Student: How can a minibinder grip a surface where greasy side chains sit among charged ones, covering the carbon without stranding the charges? My target is peptide deformylase from the Patescibacteria group.

Target: MIYKILTHPNKELRKKSQKVLVAEICTPEKQKFLINMSKTMITKDGIGLAAPQIGVLKRIITIAYKDKVLVLINPILTKKSWLKEVEEEGCLSVPGVYGLVKRHHKLFVTAYNEQGKKVEFEAKGLLARIIQHEVDHLDGVLFIDKVIKITQGVMPETQ

Starting binder: MTLLEKAKEALRRAQEALRRGENAWDPFNEFVKYARELLRIQREYERASGGDREELREKLREAGVESLEEIDALLEEDIDVDVFSQ

Tutor: Bear in mind that all structures and outcomes here are computed, not measured. We compare each variant with the incumbent, the best design so far.

Student: In binder helix 2, Asn29 touches target Lys68 and hydrogen-bonds to Val69's backbone, while Arg36 lies against target Ile42 and Ala64. Would N29Y with R36D improve affinity?

Tutor: No, predicted affinity drops sharply. Tyr29 keeps those contacts and bonds to target Glu114, but Asp36 gives up the packing and sits near target Asp67. Like charges may be repelling.

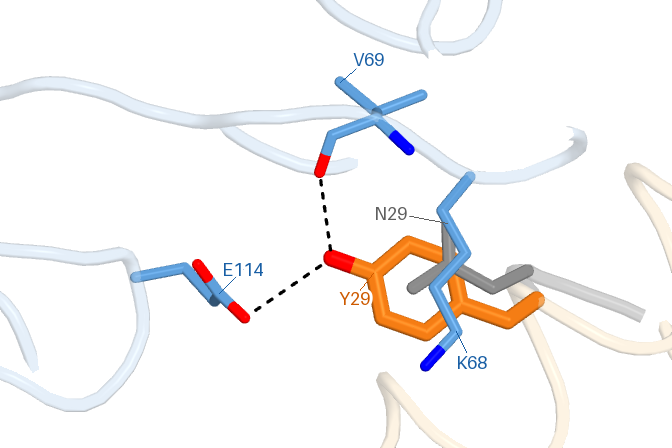
N29Y beside target Lys68, Val69 and Glu114, with the old side chain gray, the new one orange and target residues blue. In every panel, a dashed line is a polar contact in that particular model; a bond that most other predictions lack is treated as absent in the text.

Student: Leu75, in binder helix 4, bonds through its backbone to target Lys39 and Thr43. Could N29G with L75Y weaken the interaction?

Tutor: Yes, it likely weakens it greatly. Tyr75 gains packing, including target Ile2 and Ile42, but Gly29 loses asparagine's contacts, which may outweigh that.

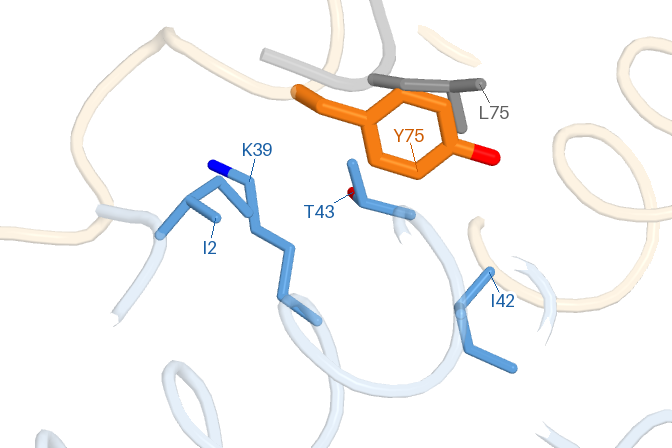
L75Y with target Ile2, Lys39, Ile42 and Thr43.

Student: If we introduced L75F with F84L, at a binder loop position lacking steady target contact, should we expect improvement?

Tutor: No, expect no meaningful change. Phe75 trades its backbone bonds for packing on target Ile2, Ile42 and Thr43, and Leu84 reaches target Pro28. Gains and losses may cancel; the incumbent stays.

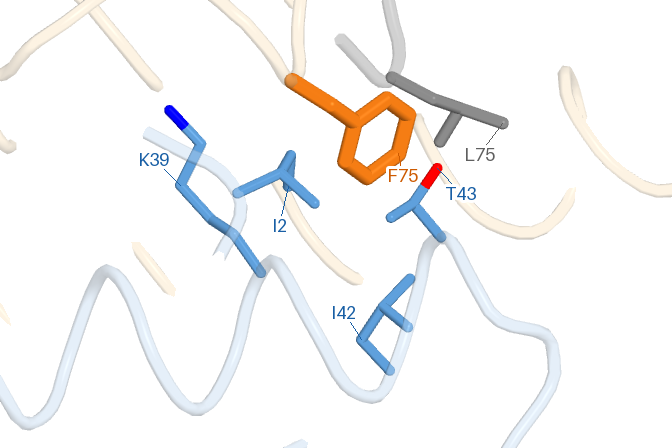
L75F with target Ile2, Lys39, Ile42 and Thr43.

Student: Binder Leu39, in helix 2, only grazes target Ile42 and Asp45. Is L39F with R36V favourable or unfavourable?

Tutor: Unfavourable, the predictions say. Phe39 rests on target Ile42 and Thr43, but Val36 hardly reaches the surface. Valine may be too short.

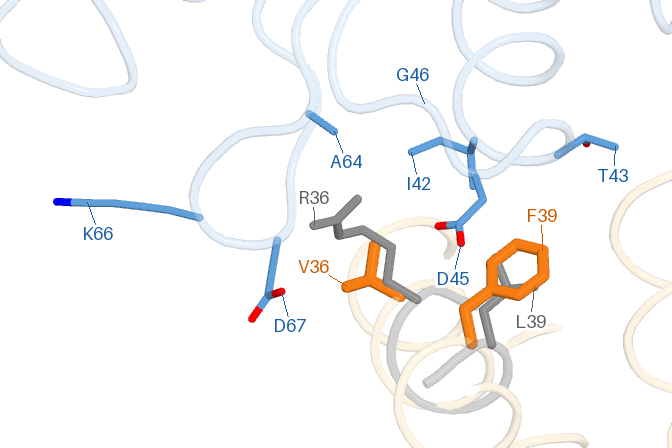
R36V and L39F near target Ile42, Thr43, Asp45 and Asp67.

Student: Phe28, in binder helix 2, lies across target Ile35, Ser38 and Lys39. The binder's loop residue Asp80 touches target Lys32 and bonds to Asn36 and Met1's backbone. Is binding lost with F28Y and D80L?

Tutor: Yes, modelled binding declines steeply. Tyr28 adds hydrogen bonds to target Ser38 and Lys39's backbone, while Leu80 keeps only the Lys32 contact. Either burying a hydroxyl or losing aspartate's bonds could be costly.

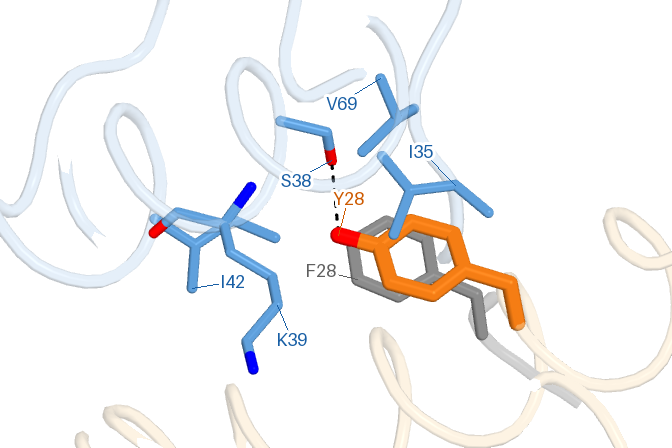
F28Y with target Ile35, Ser38 and Lys39.

Student: Binder Lys33, also in helix 2, touches target Asp67. Can you tell me whether F28P with K33H improves affinity?

Tutor: No, predicted affinity falls heavily, and no reliable binding arrangement emerges. Proline removes the ring and probably disrupts the helix.

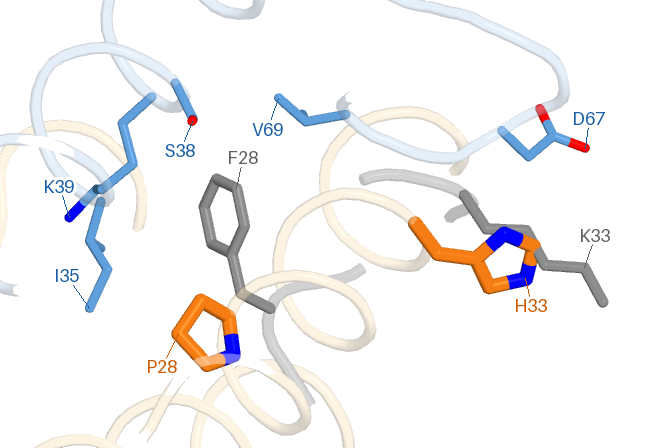
F28P and K33H with target Ile35, Ser38, Lys39 and Asp67.

Student: In the binder's loop, Glu77's backbone bonds to target Lys39. Could E77P with D80E weaken the interaction?

Tutor: Unlikely; it should stay similar. Pro77 meets target Ile2, and Glu80 moves to Tyr3 and Lys4, forming a salt bridge with Lys44. The loop apparently finds a comparable placement, so we keep the incumbent.

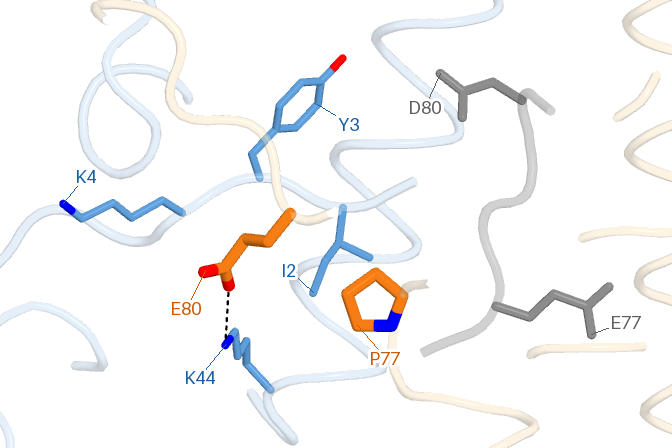
E77P and D80E near target Ile2, Tyr3, Lys4 and Lys44, with the old binder overlaid on the new pose.

Student: Leu18, in binder helix 1, touches target Ile35. Should we expect improvement from L18F with R36M?

Tutor: Yes, improvement is expected, and both changes enter the incumbent. Phe18 spreads over target Pro28, Gln31 and Lys32, while Met36 keeps the Ile42 contact without a charge. Broader nonpolar coverage may help, though neither change is isolated.

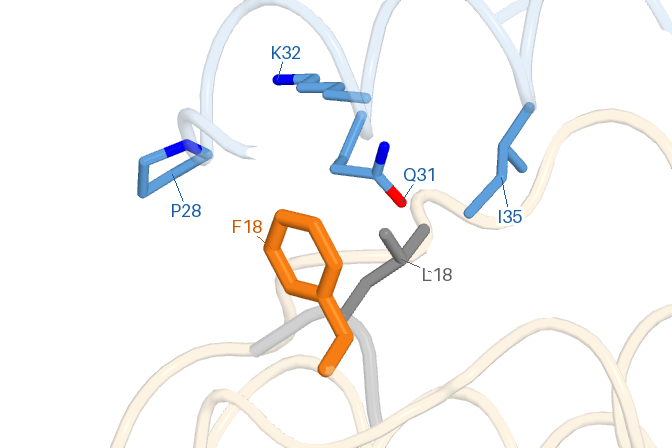
L18F with target Pro28, Gln31, Lys32 and Ile35.

Student: Binder Phe18 now covers that patch, and Leu75's backbone still bonds to target Lys39. How would you judge F18P with L75I?

Tutor: Strongly unfavourable for predicted binding. Pro18 has no lasting target contact, and Ile75 loses the bond. Proline and beta-branched isoleucine may also suit these helices less well.

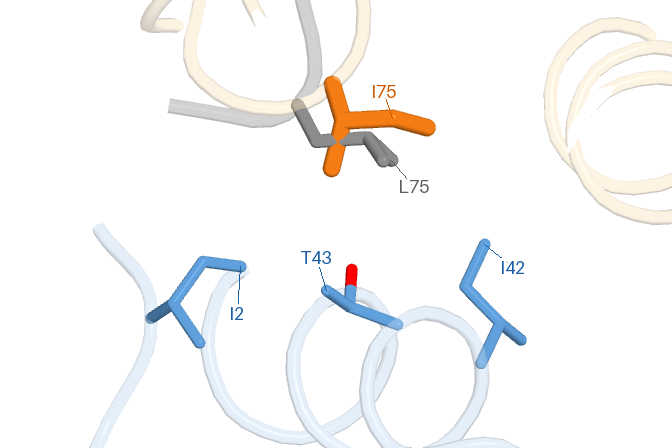
L75I near target Ile2, Ile42 and Thr43.

Student: Binder Leu11 in helix 1 and Ala24 in helix 2 make no steady target contact. Is binding lost with L11W and A24L?

Tutor: No, the model shows a gain, making this the incumbent. Both new side chains reach target Ile35, and Trp11 also lies along Lys39. Their extra bulk plausibly closes a gap around this greasy patch.

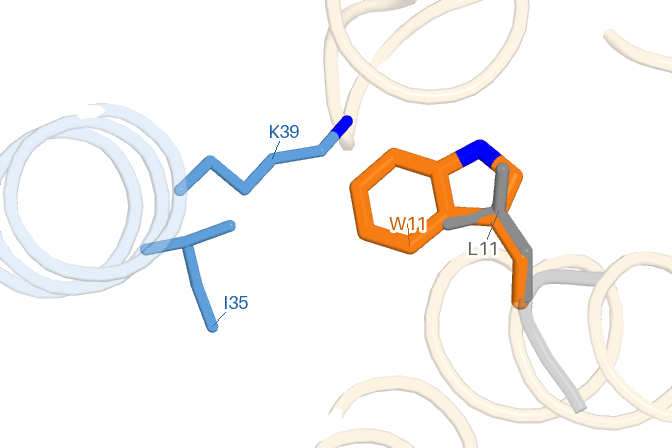
L11W with target Ile35 and Lys39.

Student: Arg43, in binder helix 2, forms a salt bridge with target Asp45 and bonds to the backbone of Ile42 and Thr43. Does R43Y with F28S, replacing the ring on target Ile35, raise affinity?

Tutor: No, predicted affinity plunges, and the model cannot place the binder with confidence. Removing a charge pair and a hydrophobic anchor together may be too much.

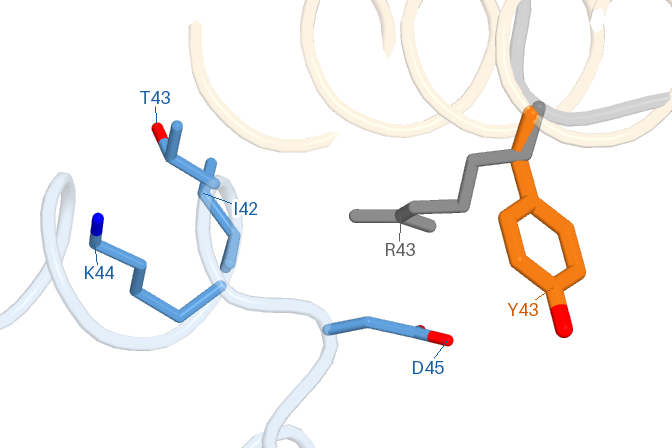
R43Y near target Ile42, Thr43 and Asp45, with the variant overlaid on the earlier design's pose.

Student: Binder Phe18 now touches just Pro28 on the target. Could F18Y with F28Q weaken the interaction?

Tutor: Yes, it likely does. Tyr18 bonds to target Pro28's backbone, but Gln28 retains only Ile35, and neighbouring binder Asn29 loses its contacts. Glutamine seems a poor substitute for the ring.

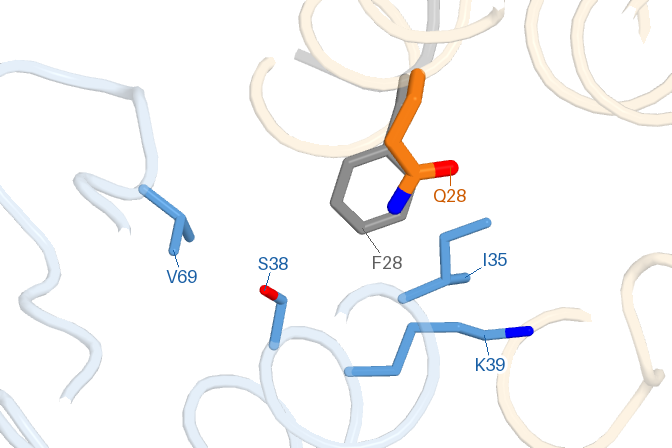
F28Q with target Ile35, Ser38 and Lys39.

Student: Binder Leu74, in helix 4, bonds through its backbone to target Lys39, and loop residue Asp78 bonds to target Met1's backbone. Should L74F with D78W improve things?

Tutor: No, expect a large decline. Both bonds disappear: Phe74 has no steady contact, and Trp78 lies against target Lys39. The bulkier residues may displace this segment.

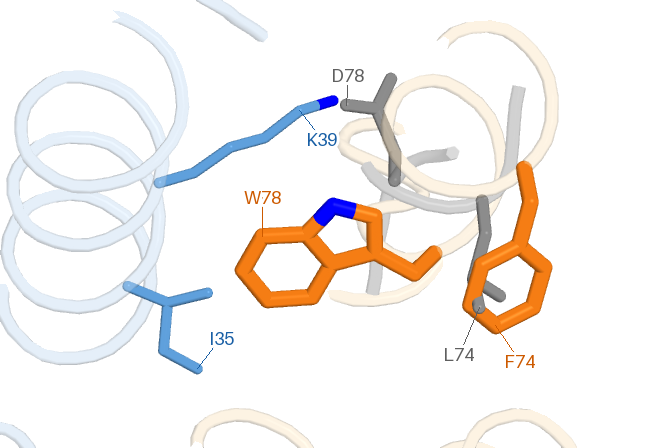
L74F and D78W near target Ile35 and Lys39, with the old binder overlaid on the new pose.

Student: Binder Leu24 covers target Ile35, and Leu75 keeps its bond to Lys39. Is L24S with L75D favourable?

Tutor: It is predicted to be very unfavourable. Asp75 finds hydrogen bonds with target Met1 and Thr43, but loses Lys39, and Ser24 scarcely reaches Ile35. Polar bonds apparently fail to repay the lost nonpolar surface.

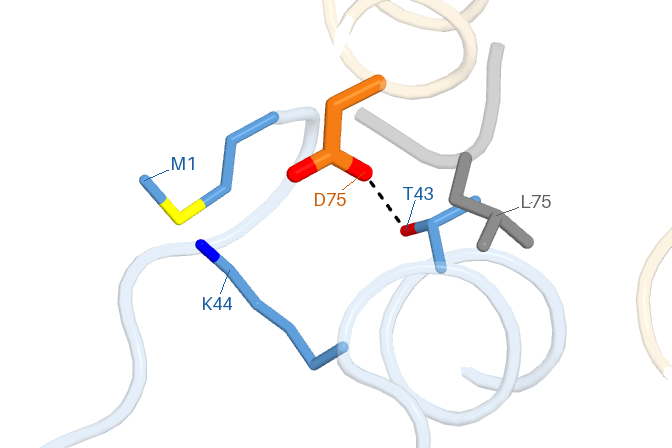
L75D near target Met1, Thr43 and Lys44, with the old binder overlaid on the new pose.

Student: Binder Met36 rests on target Ile42, and Asp78 bonds to Met1. Is binding lost with M36Y and D78W?

Tutor: Yes, computed binding declines greatly. Yet Tyr36 touches target Ile42, Ala64 and Asp67, and Trp78 keeps the Met1 bond while packing widely. The contacts don't readily explain this, although binder Asp80 does lose target Lys32.

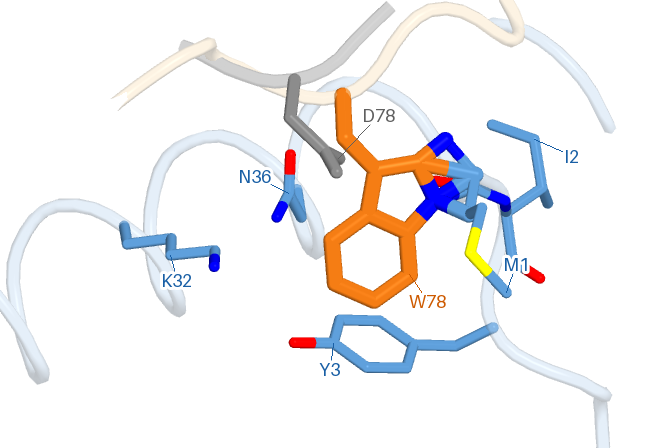
D78W with target Met1, Tyr3, Lys32 and Asn36.

Student: Which design comes out best?

Tutor: The one carrying L11W, L18F, A24L and R36M. Its modelled interface is confident, and it is predicted to bind far better than the start.

Final binder: MTLLEKAKEAWRRAQEAFRRGENLWDPFNEFVKYAMELLRIQREYERASGGDREELREKLREAGVESLEEIDALLEEDIDVDVFSQ

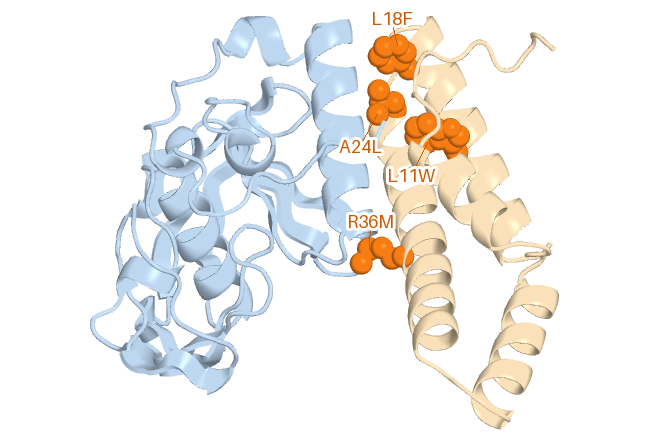
The whole final complex, with the target pale blue, the binder pale orange and side chains that differ from the start as orange spheres.

Student: So what does this target want?

Tutor: The predictions favor hydrophobic coverage of the target helix bearing Ile35 and Lys39. Binder Trp11, Leu24, Trp25 and Phe28 surround Ile35, with Phe18 on target Pro28 and flexible Met36 on target Ile42. Every variant replacing binder Phe28 fares worse, though changes always come paired, so individual credit is an inference.

Around that core, they favor keeping the binder's polar partners: Asn29 for target Val69's backbone, Arg43 for Asp45, Asp78 for Met1, Asp80 for Lys32, and the backbone around Leu74 and Leu75 for Lys39. They discourage proline in the binding helices, small or polar replacements at the hydrophobic anchors, an acid facing target Asp67, and tryptophan at binder position 78, however many contacts it makes.